# Side-chain swaps in a minibinder against a DUF4327 protein

The starting design was a 78-residue minibinder that laid its first and third helices against a DUF4327 domain-containing protein from Cyanobacteriota. All structures and outcomes described here came from computational prediction, not from measurement.

Target sequence: MAKTTTAAPLALHPMAKFQRQVTSLVESDVIKPTDKLWKIAFLFRDSWEHWKQELEEFEFSMQDPISDLLAVESWEEEL

Starting design: NANSLSRKNKSPTERGIERVVAFALKALRILEGLSPRGRRRRAERYIAKLRRARIGQSAEVKEVIDFSILHLQIEANQ

Predicted starting complex, target first:
Amino acid sequence: MAKTTTAAPLALHPMAKFQRQVTSLVESDVIKPTDKLWKIAFLFRDSWEHWKQELEEFEFSMQDPISDLLAVESWEEEL
Amino acid sequence: NANSLSRKNKSPTERGIERVVAFALKALRILEGLSPRGRRRRAERYIAKLRRARIGQSAEVKEVIDFSILHLQIEANQ
């Protein structure tokens, strides 16, 4: 299910920006890739409800490891 | 109650995780607006509520609660 219109692949998908932010946090040792996704909520605070909804639309669970998020290679592959 | 029919049929554990996270984030936001002494007093109340809610929860919900308490304690000492 496309949450975005059929945007060109060159446009940065919002989830790609989120993924990059989480990658940066892992690279800075703020969180570990083995941590569960719910831990990210404490780092995103006011924006967490938005990202939680996005994650759920991409079929992520709060119990999934952060590494699952980081492993996604393309957010628009199914378009 | 087949999971294949709806993504919205979350397990009790997942619902518990979400409830605790939502509570903790609201609590942390309130603490940010208080004086240092006010933060400590209010945090004690939130922590006590979480400790009561912890009773009977699954191991992972308990982990989320404990993590939330840690963050509340950190914020209380700012």

On binder helix 3, Glu63, Val64 and Phe67 rested against target Trp38, as did Ile17 from helix 1. The binder's Ala24, Leu25, Leu28, Phe67, Ser68 and His71 surrounded target Phe42. Around this aromatic patch, binder Lys10, Arg29, Glu32 and Glu60 formed salt bridges with target Glu56, Asp46, Arg45 and Lys36, respectively.

All swaps were in the binder. Each candidate was made from, and compared with, the best design so far, called the reference.

## 1. I17M and L25T

Our calculations indicated that I17M with L25T disfavored complex formation. On helix 1, Ile17 had touched target Trp38 and Gln63, while Leu25 had nestled among target Ala41, Phe42, Arg45 and Trp48. The candidate could not be placed reliably. Short, polar threonine may have suited that largely hydrophobic site poorly.

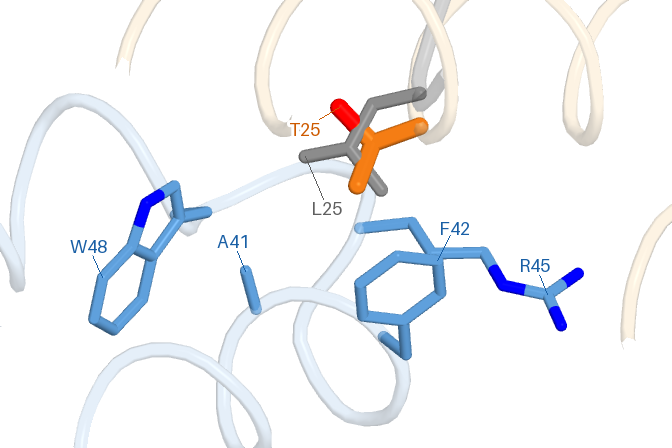
L25T beside target Ala41, Phe42, Arg45 and Trp48, with the old side chain gray, the new one orange and target residues blue. In every panel, a dashed line is a polar contact in that particular model; a bond that most other predictions lack is treated as absent in the text.

## 2. A48S and F67Y

Against the reference, A48S with F67Y likely won on binding, and both were carried forward. Tyr67 kept an aromatic ring against target Trp38, Lys39 and Phe42 while adding a hydroxyl. Position 48, on helix 2, had no lasting target contact before or after. These unchanged contacts did not explain the gain.

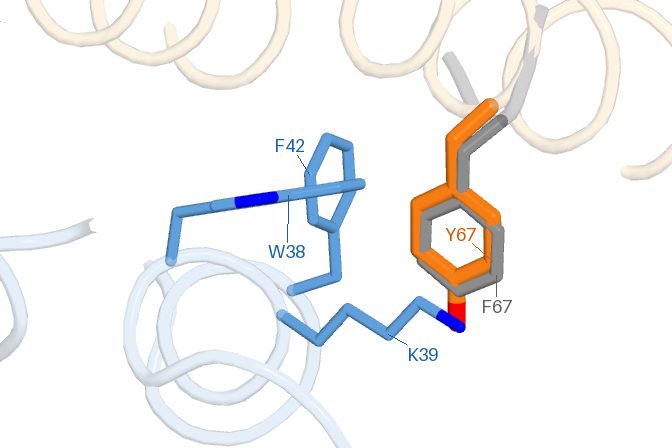
F67Y with target Trp38, Lys39 and Phe42.

## 3. R7K, E60T and V64I

With R7K, E60T and V64I, predicted affinity fell sharply. Glu60 had paired with target Lys36 and hydrogen-bonded to target Gln63, Val64 had touched target Trp38, and loop residue Arg7 had no regular partner. No dependable binding mode emerged. Losing the carboxylate or crowding the tryptophan could have contributed.

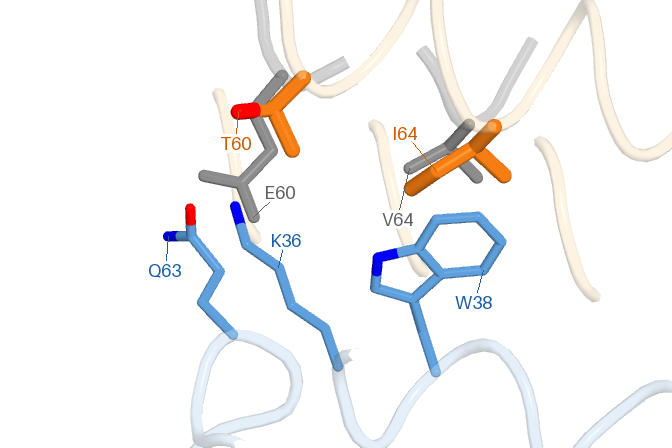
E60T and V64I with target Lys36, Trp38 and Gln63.

## 4. Y67F and E75D

Y67F with E75D left an about equally good binder in the model, and neither was retained. Phe67 met the same target residues as tyrosine, while Asp75 formed a salt bridge with target Arg45, which Glu75 had only grazed. The tyrosine hydroxyl thus seemed dispensable, unless the new bridge offset its loss.

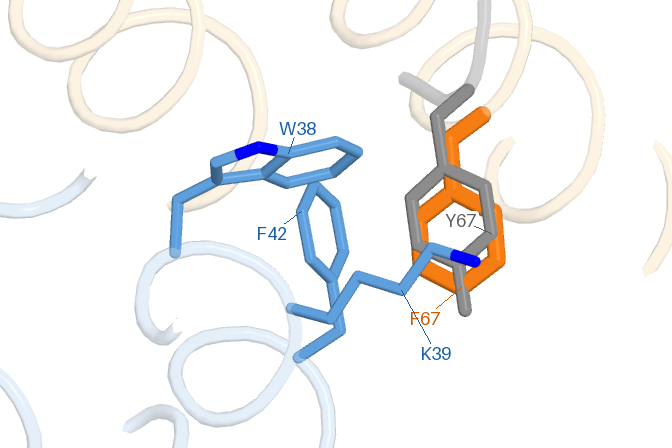
Y67F with target Trp38, Lys39 and Phe42.

## 5. L25Y, E32M and S68Q

The calculations indicated that L25Y, E32M and S68Q strongly disfavored complex formation. Leu25 had fitted against target Ala41, Phe42 and Trp48, Glu32 had paired with target Arg45, and Ser68 had adjoined target Phe42. The model found no convincing arrangement, perhaps because larger side chains at 25 and 68 crowded the patch while methionine removed an ion pair.

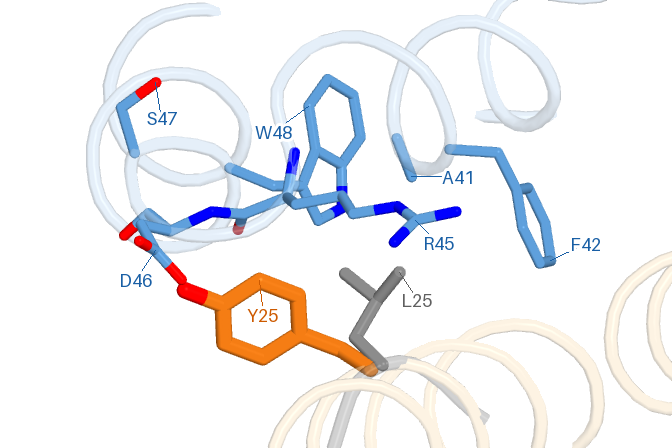
L25Y overlaid on the earlier design's pose, with target Ala41, Phe42, Arg45, Asp46, Ser47 and Trp48.

## 6. L25W and E63F

L25W with E63F likely lost to the reference on binding, by a wide margin. Trp25 gave up target Ala41 and Phe42, lying against target Arg45, Trp48 and Glu49 and hydrogen-bonding to that arginine's backbone. Phe63 stayed on target Trp38. The bulky indole apparently did not fit leucine's site, and new contacts elsewhere, including binder Val21 with target Trp38, did not compensate.

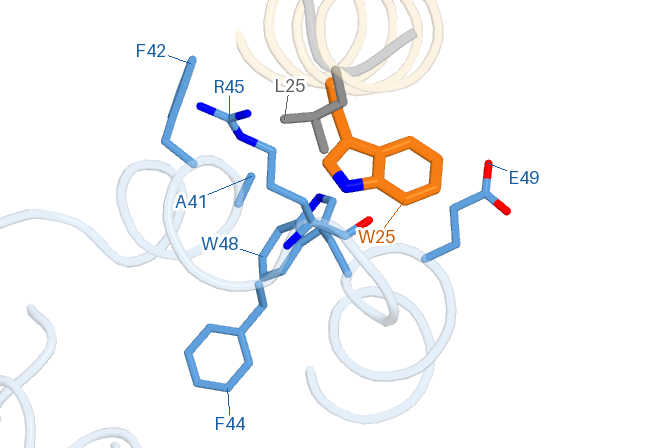
L25W with target Ala41, Phe42, Phe44, Arg45, Trp48 and Glu49.

## 7. S6H and V64L

Where S6H and V64L were made, computed affinity declined. Leu64 kept valine's contact with target Trp38 and also reached target Phe42, while loop position 6 lost a glancing contact with target Glu59. Added hydrophobic contact was therefore no guarantee of improvement, possibly because valine already fitted the available space.

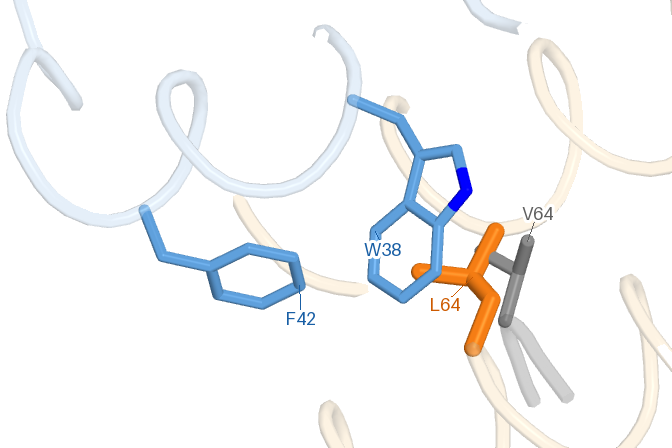
V64L with target Trp38 and Phe42.

## 8. E14S and Y67K

E14S with Y67K left a much weaker predicted binder. Glu14, on helix 1, had hydrogen-bonded to target Ser61, and Tyr67 had covered target Trp38, Lys39 and Phe42. The candidate's placement was uncertain. Lysine plausibly cost aromatic packing and brought positive charge near target Lys39, though shortening residue 14 may also have mattered.

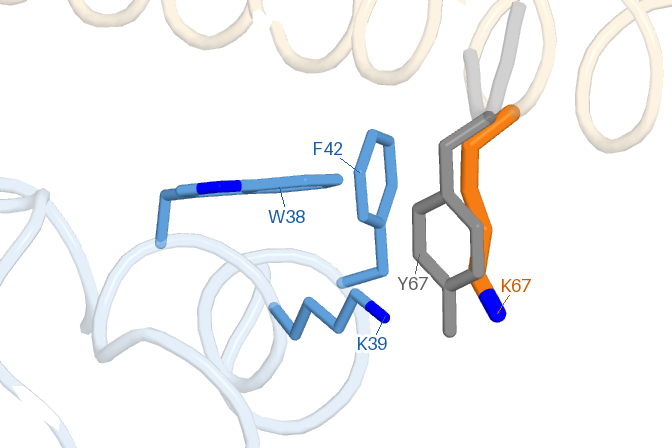
Y67K with target Trp38, Lys39 and Phe42.

## 9. E60D, Y67T and H71V

By our calculations, E60D, Y67T and H71V disfavored complex formation. Asp60 preserved the salt bridge to target Lys36 and the hydrogen bond to target Gln63 but no longer packed against the latter. Thr67 touched target Trp38 and Phe42 but not target Lys39, which now paired with binder Glu63. Val71 remained on target Phe42. The smaller side chains probably covered the surface less fully.

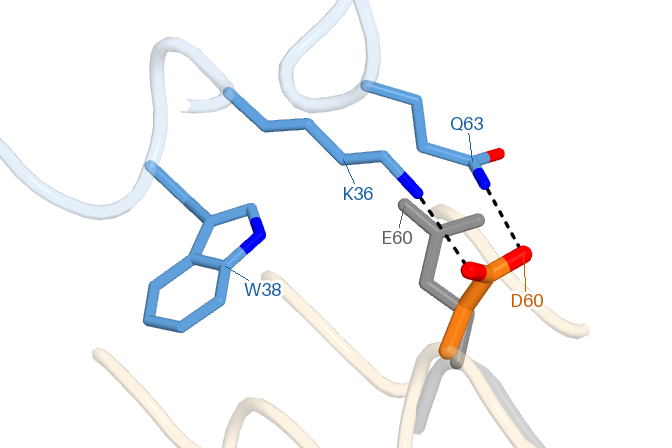
E60D with target Lys36, Trp38 and Gln63.

## 10. R7M and Y67R

Against the reference, R7M with Y67R was predicted to lose heavily on binding. Arg7 had made no persistent contact, whereas Tyr67 had spanned target Trp38, Lys39 and Phe42. No trustworthy complex was obtained. As with lysine, exchanging the ring for a cation beside target Lys39 seemed the likelier cause.

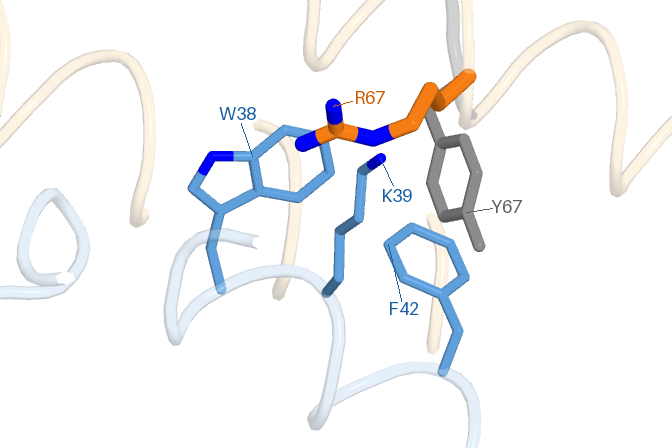
Y67R overlaid on the earlier design's pose, with target Trp38, Lys39 and Phe42.

## 11. E14R, V21I and A24G

With E14R, V21I and A24G, modelled affinity dropped steeply. Arg14 left target Ser61 to pair with target Glu56, which lost its bridge to binder Lys10. Ile21 pressed against target Trp38, Ala41 and Phe42, which valine had only brushed, while Gly24 nearly lost alanine's contact with target Phe42. Glycine's flexibility may also have destabilized helix 1.

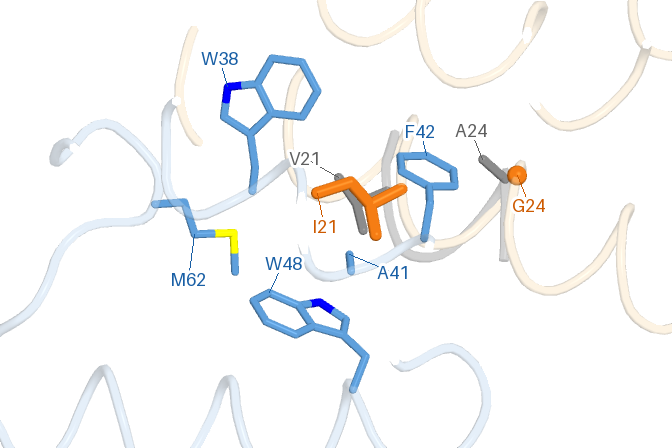
V21I and A24G with target Trp38, Ala41, Phe42, Trp48 and Met62.

## 12. E14L, L28I and V64N

E14L, L28I and V64N produced a far weaker binder in the prediction. Leu14 traded the hydrogen bond with target Ser61 for packing against target Met62. Ile28 still met target Phe42 and Arg45, Asn64 still met target Trp38, and binder Glu63 gained a bridge to target Lys39. The lost hydrogen bond and a polar amide against the indole were both plausible costs.

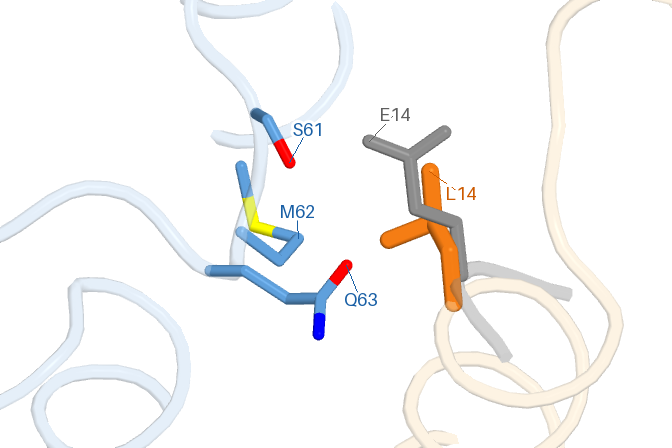
E14L with target Ser61, Met62 and Gln63.

## 13. K10F, E32K and E60Q

Our calculations indicated that K10F, E32K and E60Q greatly disfavored association. The original residues had formed salt bridges with target Glu56, Arg45 and Lys36, respectively. With those binder charges removed or reversed, the model settled on no clear orientation. The peripheral ion pairs may collectively have helped position the helices.

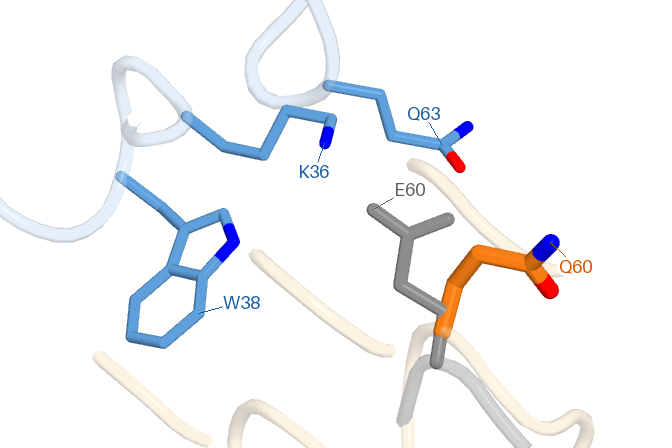
E60Q with target Lys36, Trp38 and Gln63.

## 14. E63K, Y67K and E75K

E63K, Y67K and E75K likely lost badly to the reference on binding. Glu63 and Tyr67 had lain on the aromatic patch, and Glu75 had skimmed target Arg45. The candidate lacked a reliable placement. Besides removing the ring, the swaps made helix 3 more positive, which may have repelled target Lys36, Lys39 and Arg45.

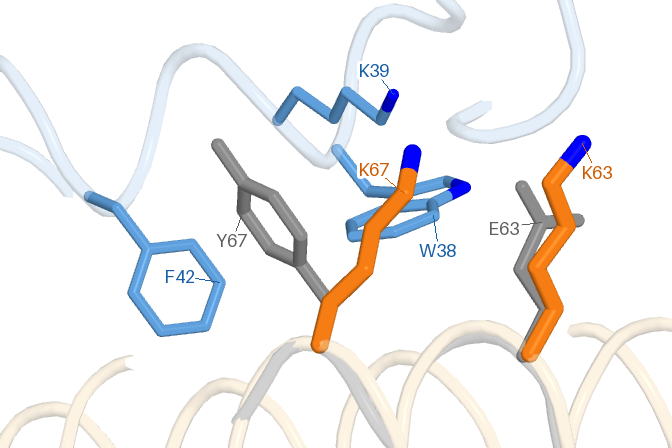
Y67K and E63K overlaid on the earlier design's pose, with target Trp38, Lys39 and Phe42.

## 15. E14D, L28Q and S68F

Where E14D, L28Q and S68F were made, expected affinity plunged. Glu14 had reached target Ser61, Leu28 had lain against target Phe42 and Arg45, and Ser68 had flanked the same phenylalanine. The new geometry was unresolved. Shorter reach at 14, polarity at 28 or bulk at 68 could each have interfered.

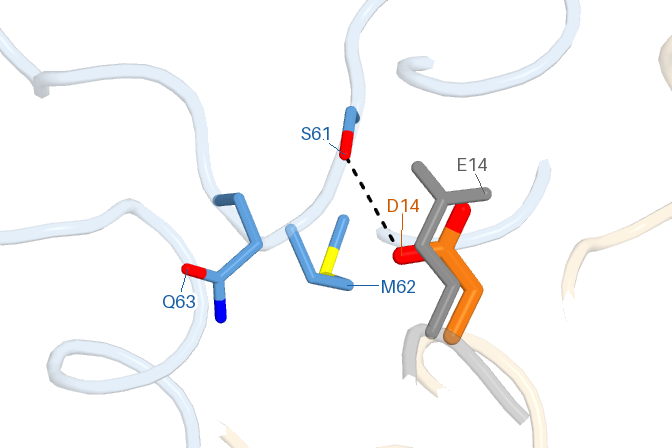
E14D with target Ser61, Met62 and Gln63.

## 16. R42M and H71N

R42M with H71N left a stronger predicted binder, which became the reference. Asn71, like histidine, rested against target Phe42, and binder position 42, on helix 2, had no stable target contact in either form. Binder Glu18 ceased packing against target Lys52. A compact polar residue appeared acceptable at 71, but the contacts did not account for the improvement.

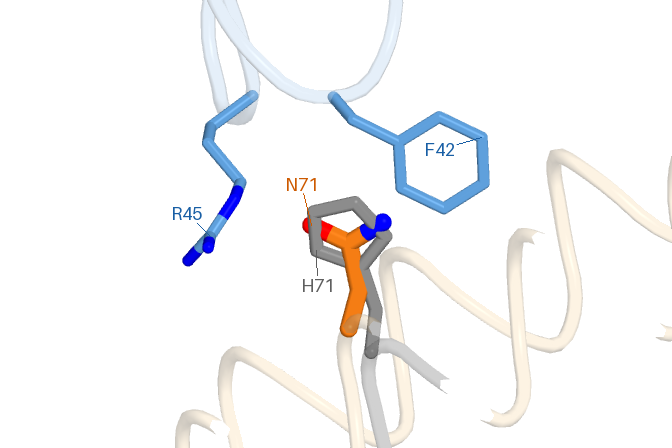
H71N with target Phe42 and Arg45.

## 17. K26I, E32R and G38E

The calculations indicated that K26I, E32R and G38E favored complex formation, and all were carried forward. Glu32 had paired with target Arg45, whereas Arg32 bridged to neighboring target Asp46 despite the like charge nearby. Binder Glu18 regained packing and added a salt bridge with target Lys52. Binder positions 26 and 38 had no sustained target contact before or after. The rearranged ion pairs may have helped, although no swap was tested alone.

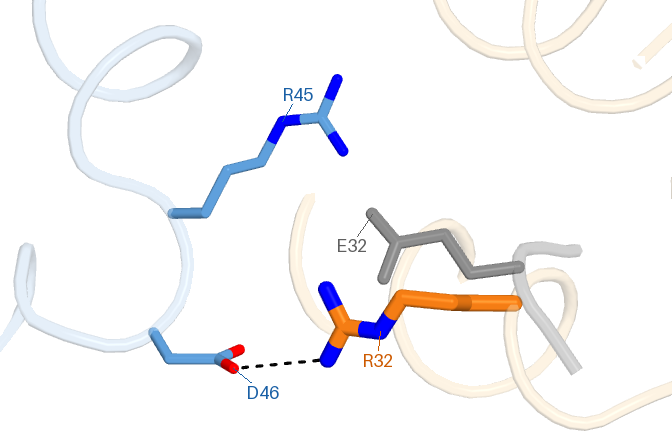
E32R with target Arg45 and Asp46.

## 18. E63D and V64N

Against the reference, E63D with V64N was expected to lose substantially on binding. Both original side chains had leaned on target Trp38, and the candidate gave no well-defined complex. Aspartate is shorter than glutamate and asparagine more polar than valine, so the pair probably deprived the indole of nonpolar cover.

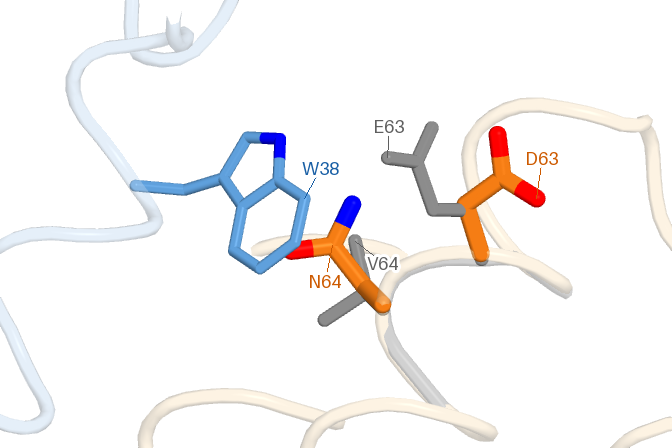
E63D and V64N overlaid on the earlier design's pose, with target Trp38.

## 19. E18R, R29A and V64A

With E18R, R29A and V64A, predicted affinity fell. Arg18 left target Lys52 and paired with target Glu56, which lost its bridge to binder Lys10. Ala29 gave up the bridge to target Asp46. Ala64 still touched target Trp38, but binder Glu60 lost its hydrogen bond to that residue. These losses apparently outweighed new packing by binder Glu14 and Val21.

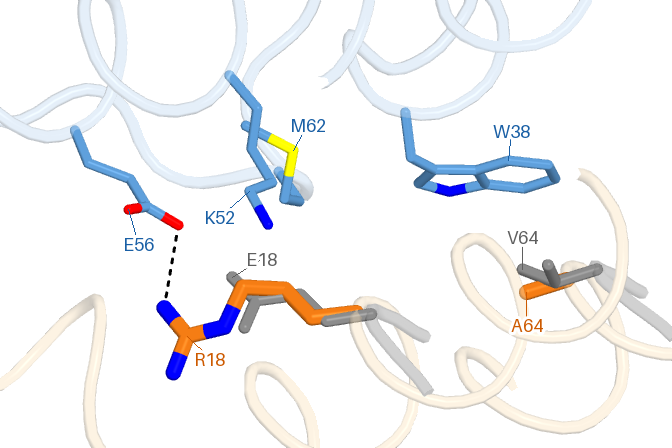
E18R and V64A with target Trp38, Lys52, Glu56 and Met62.

## The final design and the target's preferences

Candidate 17 was the best design overall, carrying K26I, E32R, G38E, R42M, A48S, F67Y and H71N. It was predicted to bind far better than the starting design, and its interface was modelled with confidence.

Final design: NANSLSRKNKSPTERGIERVVAFALIALRILRGLSPRERRRMAERYISKLRRARIGQSAEVKEVIDYSILNLQIEANQ

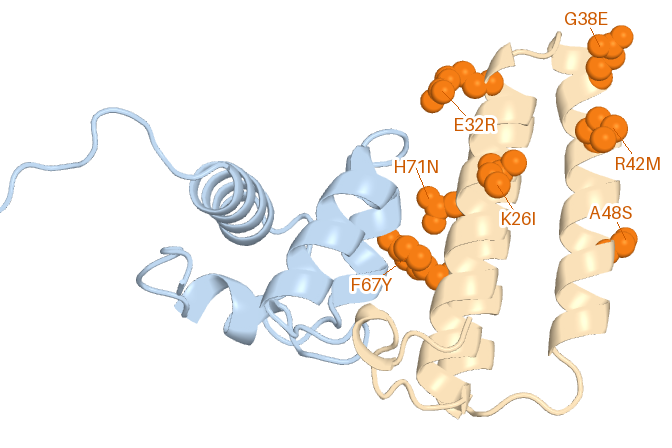
The final complex, with the target pale blue, the binder pale orange and side chains that differ from the start as orange spheres.

The predictions favored a binder fitted closely around target Trp38 and Phe42. On helix 1, this meant aliphatic Ile17, Leu25 and Leu28 with small Ala24. On helix 3, it meant the long side chain of Glu63, compact Val64, tyrosine or phenylalanine at 67 and small Ser68, with asparagine accommodated at 71.

At the rim, the favored design offered complementary polar groups: binder Lys10 to target Glu56, Glu14 to target Ser61, Glu18 to target Lys52, Arg29 and Arg32 to target Asp46, and Glu60 to target Trp38 and Gln63.

Because swaps always came in groups, preferences at single positions remained inferences. With that limit, the predictions argued against threonine or large aromatics at binder position 25, lysine, arginine or threonine at 67, bulk at 68, and replacing Glu14, Glu60, Glu63 or Val64.